# A nanobody against L-threonylcarbamoyladenylate synthase

The surface this nanobody covers on L-threonylcarbamoyladenylate synthase is largely acidic, comprising a helix with an exposed tryptophan and the neighbouring loops and strands. All structures and binding effects here are model predictions, not experimental findings.

Target: MAKYFDVHPDNPQPRTIGAVADSIRNGALVAYPTDSCYALGTRLGSRDGISRIRAIRDLDDRHHFTLMCQNFAQLGQLVHIDNDVFRAVKAATPGAYTFILPATKEVPRQLLHPKKKTVGVRIPDHVVTQALLAELGEPLLSSTLLLPDEAEPLTQGWEIKERLDHQVDAVLDSGECGTEPTTVVDFSSGEPEIVRRGAGDTSRFE

Starting nanobody: QVQLVESGGGLVQAEGSLRLSCLVSGDIFSIGILGWYRQAPGKQREFVARIYPRGSTEYADSVRGRFTISKDNSKKTLYLQMGSLQPEDTAVYYCRLLTRNEYWGQGTQVTVSS

Numbering is sequential along each chain, without an antibody scheme. Mutations are always in the binder, and each variant is compared with its parent, the best design so far.

## The helix and its flanks

Problem. Binder I31 lies against target W158 and hydrogen-bonds to it through the backbone. Binder T99 also touches W158, while R54 forms salt bridges with target E150 and E152. Does I31->L with R54->K and T99->M at least match the parent?

Solution. No, predicted binding falls short. M99 still meets W158, but L31 only grazes it. K54 keeps the E152 bridge, losing E150 and arginine's hydrogen bonds to the target backbone. These losses may outweigh a new bridge from binder E58 to target R163.

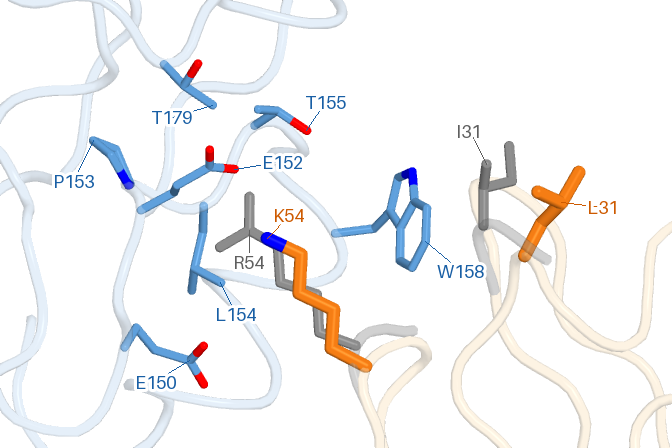
R54->K and I31->L near target E150, E152 and W158, with old side chains gray, new ones orange and target residues blue. Each close-up shows one of several predicted models, with close polar atoms joined by dashes; the description keeps to bonds found in a majority of the models.

Problem. Binder R50 rests against target E162 in a salt bridge. Which way, if any, does R50->L move binding?

Solution. Sharply downward in the prediction, with no reliable docking. Leucine cannot pair with a carboxylate, which probably leaves E162 poorly compensated.

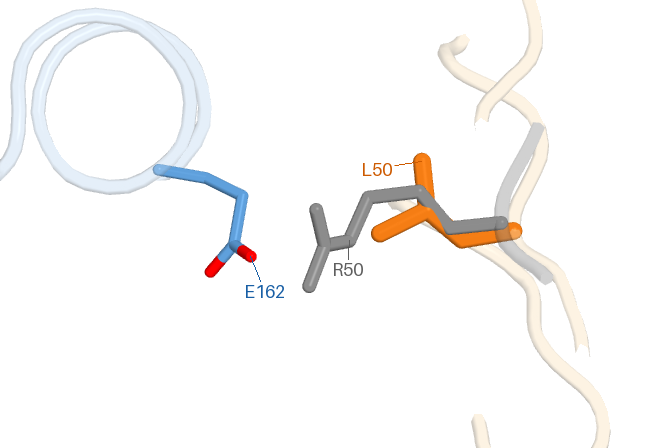
R50->L beside target E162.

Problem. Binder I33 contacts target W158, E159 and E162. Does I33->E retain, exceed or fall short of the parent's binding?

Solution. It is predicted to fall far short, and its placement is uncertain. The neighbouring target glutamates likely repel the added negative charge.

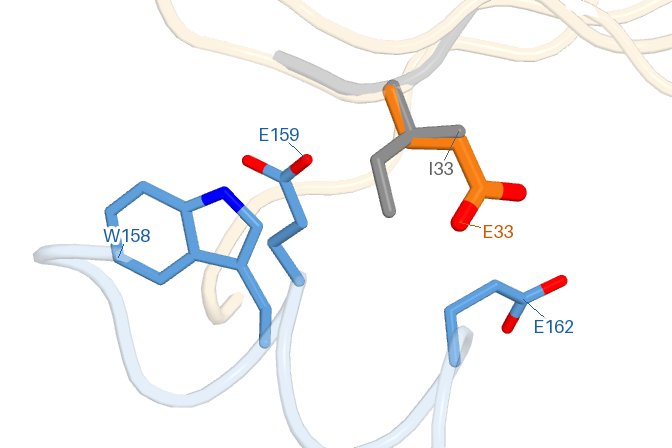
I33->E laid onto the parent's pose near target W158, E159 and E162.

Problem. Binder R50 pairs with target E162, Y52 covers E159, E162 and R163, and L98 brushes W158 and E162. Is R50->K with Y52->L and L98->G at least as good as the parent?

Solution. No, it is predicted to be far worse, with no dependable pose. Lysine preserves the charge, so its different geometry, the missing ring or the lost leucine could each be responsible.

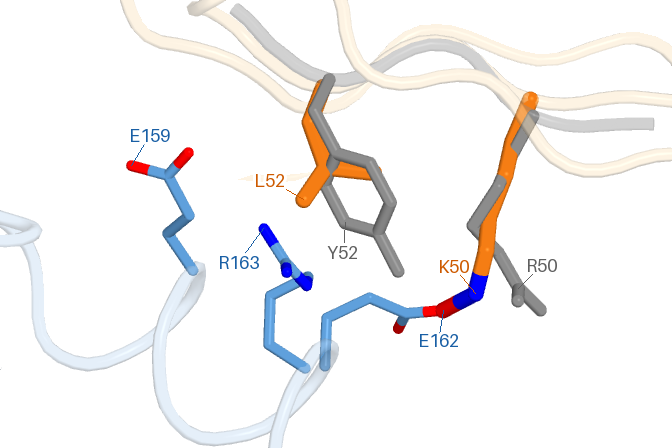
Y52->L and R50->K near target E159, E162 and R163.

Problem. Binder Y52 and L98 sit against the helix, while R100 touches target D6 and W158 and bridges to D6 and D173. Where does Y52->E with L98->V and R100->Y take binding?

Solution. Steeply downward, by prediction, and docking is unresolved. Adding an acid and removing a base both plausibly clash with this acidic surface, though the mutations are not separated here.

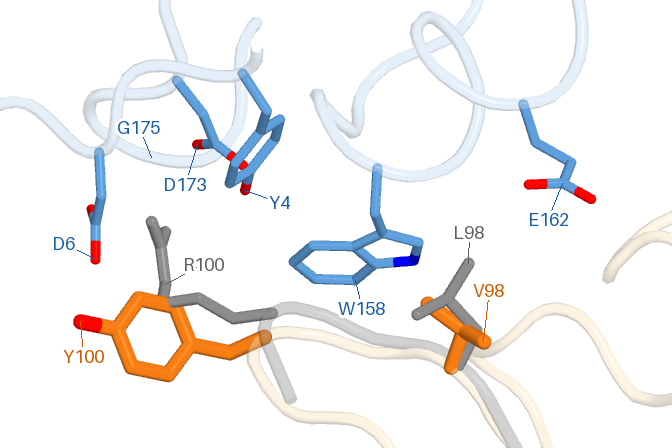
R100->Y and L98->V laid onto the parent's pose near target D6, W158, E162 and D173.

Problem. Binder I33 spans target W158, E159 and E162, and T99 touches W158. Does I33->V with T99->N keep, exceed or lose ground on the parent's binding?

Solution. It exceeds it in the prediction and becomes the parent. V33 keeps E159 and E162, N99 meets W158, and binder L98 now settles against W158 and E162. The smaller valine may let the loops seat more closely, but neither mutation can be credited alone.

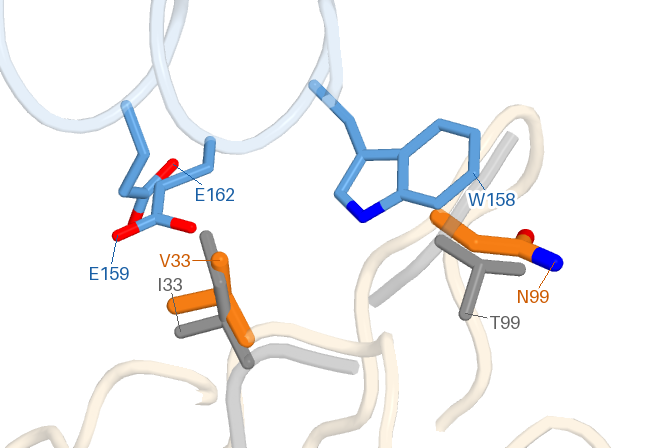
I33->V and T99->N near target W158, E159 and E162.

Problem. Binder I31 and R100 both touch target W158, with I31 adding its backbone hydrogen bond and R100 bridging to D6 and D173. Does I31->V with R100->G reach the parent's level?

Solution. No, modelled binding is far weaker and the pose unreliable. Glycine cannot reach the aspartates, a likely cost, although valine may contribute.

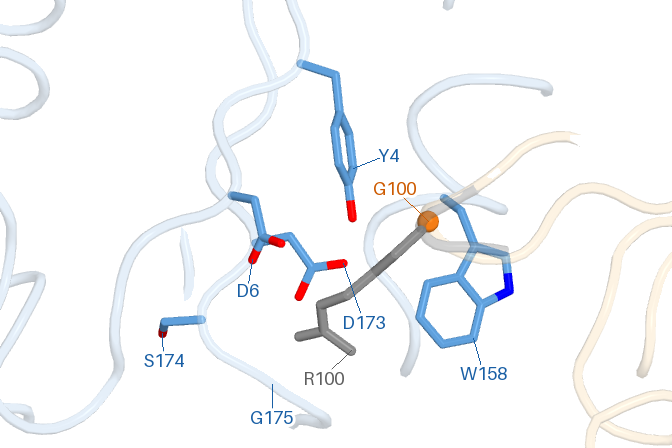
R100->G laid onto the parent's pose near target D6, W158 and D173.

## Where CDR1 and CDR2 meet the target

Problem. Binder G32 grazes target W158, P53 contacts E159, and T57 has no lasting target contact. How does G32->A with P53->L and T57->I shift binding?

Solution. Upward, as predicted binding goes, and this variant becomes the parent. L53 lies against W158 and E159 and makes a backbone hydrogen bond to E159. Unlike proline, leucine has a backbone NH to donate, which may help, though its effect is not isolated. A32 and I57 add little contact. Meanwhile I31 loses its hold on W158, and R54 trades E150 for E152.

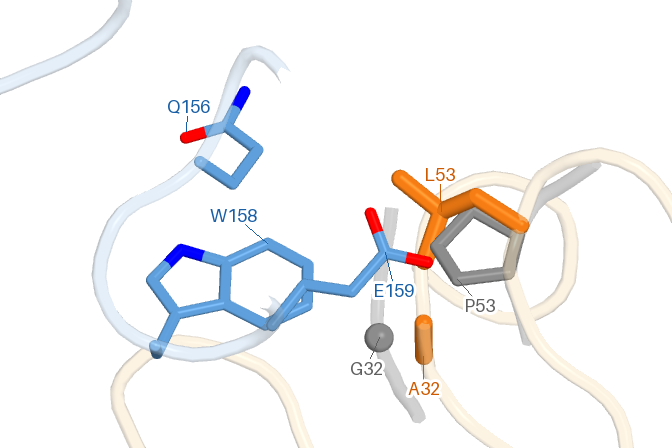
P53->L and G32->A near target W158 and E159.

Problem. In this parent, binder S56 hydrogen-bonds to target E150. Does S56->V match, surpass or trail the parent?

Solution. It is predicted to surpass it and is carried forward. V56 nestles against target D149 and R163, and R54 regains its E150 bridge. Valine probably suits the carbon portions of these charged side chains while freeing E150 for arginine.

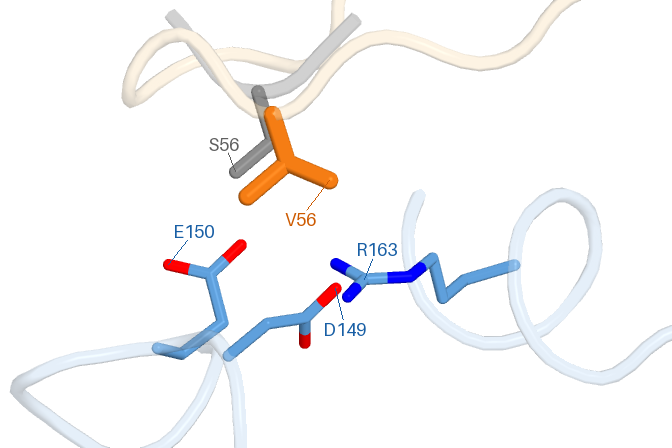
S56->V near target D149, E150 and R163.

Problem. Binder I28 makes no steady target contact, and Y52 covers target E159, E162 and R163. Does I28->L with Y52->F clear the bar set by the parent?

Solution. Yes, it roughly matches it in the prediction, and the parent stays. F52 covers the same residues, L28 remains uninvolved, and binder E58 gains a bridge to R163. The ring seems to matter more than its hydroxyl.

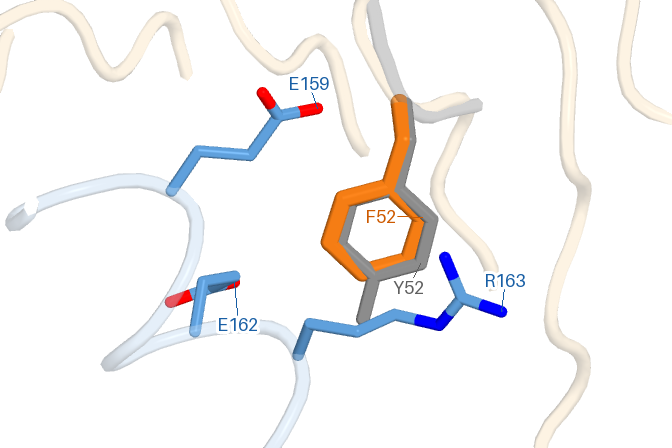
Y52->F near target E159, E162 and R163.

## CDR3, CDR2 and the target's carboxylates

Problem. Binder R96 forms a salt bridge with target E162. In what direction, if any, does R96->G move binding?

Solution. Far downward in the model, with no trustworthy pose. R50 alone apparently does not suffice at E162, and glycine may also loosen the loop.

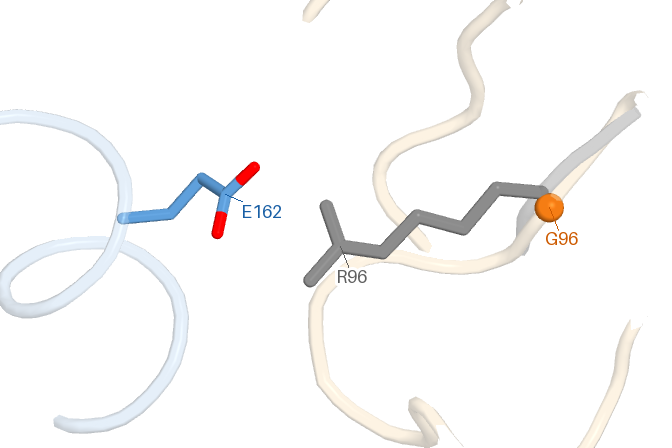
R96->G laid onto the parent's pose beside target E162.

Problem. Binder V33 touches target E159, and L53 meets W158 and E159. R54 bridges to E150 and E152 and hydrogen-bonds to the backbone of E152 and P153. Does V33->L with L53->G and R54->E retain, exceed or fall below the parent's binding?

Solution. It is expected to fall far below, and docking is uncertain. Reversing the charge beside target glutamates is a likely cause, with altered packing possibly adding to it.

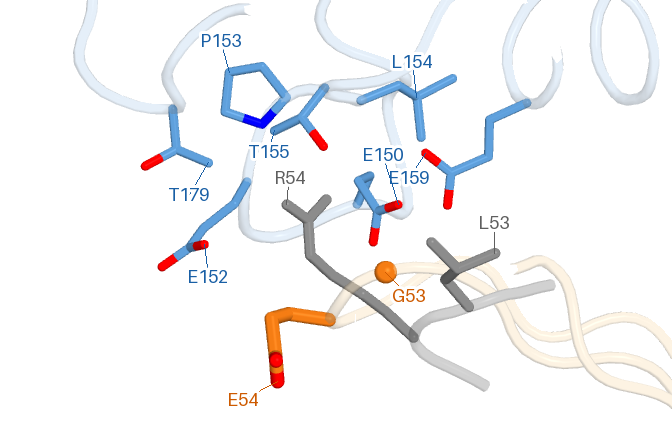
R54->E and L53->G near target E150, E152, P153 and E159.

Problem. Binder R100 pairs with target D6 and D173. Is R100->Y at least the parent's equal?

Solution. No, predicted binding is much poorer, with no settled pose. This isolates a mutation earlier seen in combination, and suggests that a bulky polar ring cannot replace the positive charge.

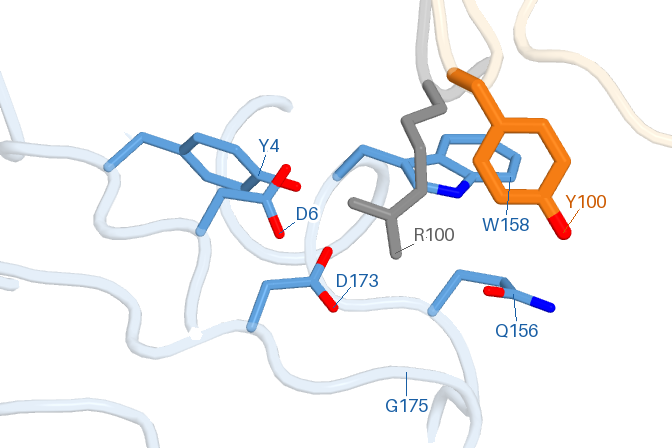
R100->Y laid onto the parent's pose near target D6, W158 and D173.

Problem. Binder I31 skims target W158, N99 rests on it, and R54 holds the E150 to P153 loop. Which way does I31->L with R54->Q and N99->L move binding?

Solution. Strongly downward by prediction, leaving placement in doubt. Glutamine can hydrogen-bond but cannot form salt bridges, a plausible cost that is not separable from the leucines' effects.

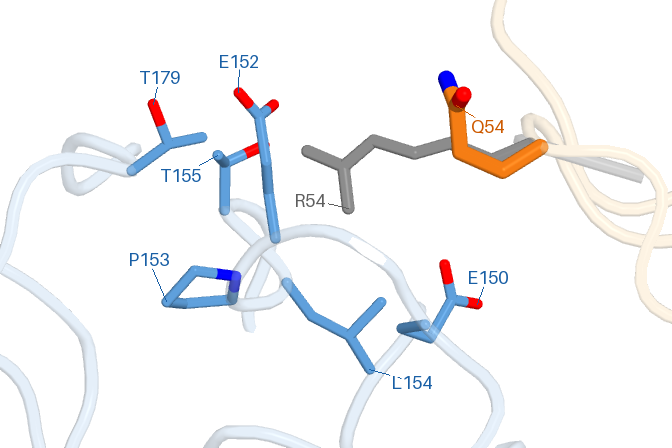
R54->Q laid onto the parent's pose near target E150, E152 and P153.

Problem. Binder L98 lies against target E162. Does L98->R hold, exceed or fall short of the parent's binding?

Solution. It falls far short in the prediction and lacks a reliable pose. Even on an acidic target, positive charge needs the right site: R50 and R96 already engage E162, so another arginine may crowd or repel them.

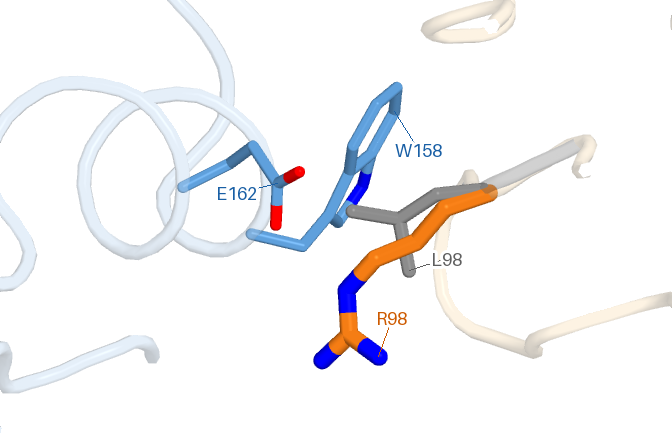
L98->R laid onto the parent's pose near target W158 and E162.

Problem. Binder R54 engages target E150, E152 and P153. Does R54->F do at least as well as the parent?

Solution. No, computed binding is far worse and docking is unclear. Phenylalanine offers neither charge nor side-chain hydrogen bonds. Every variant replacing R54 loses ground, which suggests this loop needs both.

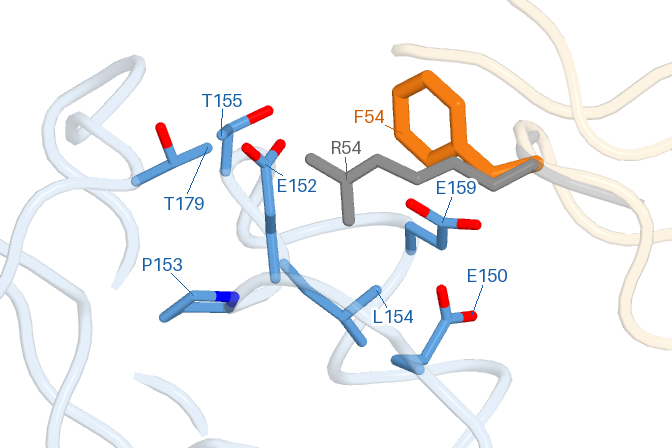
R54->F laid onto the parent's pose near target E150, E152 and P153.

Problem. Binder R96 pairs with target E162. Where, if anywhere, does R96->N move binding?

Solution. A long way downward in the prediction. N96 makes no lasting target contact, though V33 gains one with W158. Like glycine, asparagine is short and neutral, pointing to the lost salt bridge as the cause.

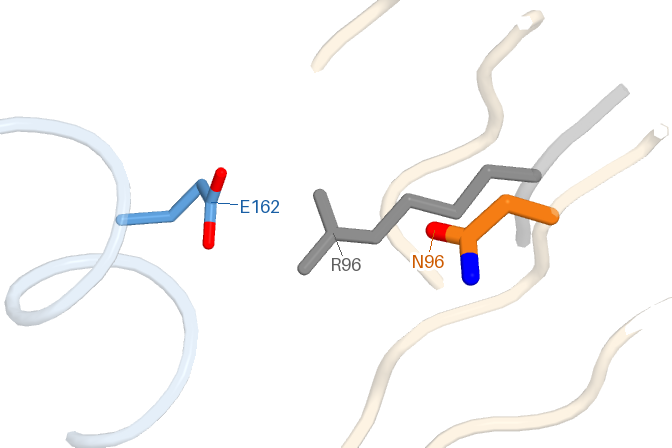
R96->N beside target E162.

## What this surface wants

The best design carries G32->A, I33->V, P53->L, S56->V, T57->I and T99->N. It has a confidently modelled interface and is predicted to bind far better than the starting nanobody.

Final nanobody: QVQLVESGGGLVQAEGSLRLSCLVSGDIFSIAVLGWYRQAPGKQREFVARIYLRGVIEYADSVRGRFTISKDNSKKTLYLQMGSLQPEDTAVYYCRLLNRNEYWGQGTQVTVSS

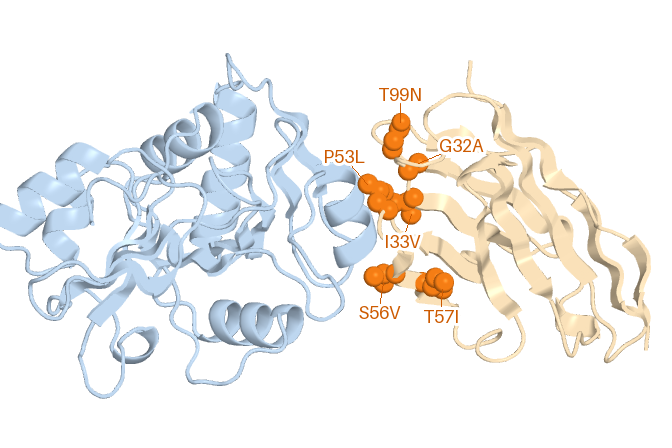
The final complex, with the target pale blue, the binder pale orange and side chains that differ from the start as orange spheres.

The predictions favor binder arginines facing the target's carboxylates: R50 and R96 at E162, R54 at E150 and E152, and R100 at D6 and D173. Between them, they favor uncharged side chains fitted to the helix and its edge: an aromatic ring at 52, valine at 56, and leucine at 98. V33, L53 and N99 also suit the face around target W158 and E159, though their support comes from combined mutations. The predictions argue against replacing those arginines, placing acids opposite the target's glutamates, or adding another arginine at 98.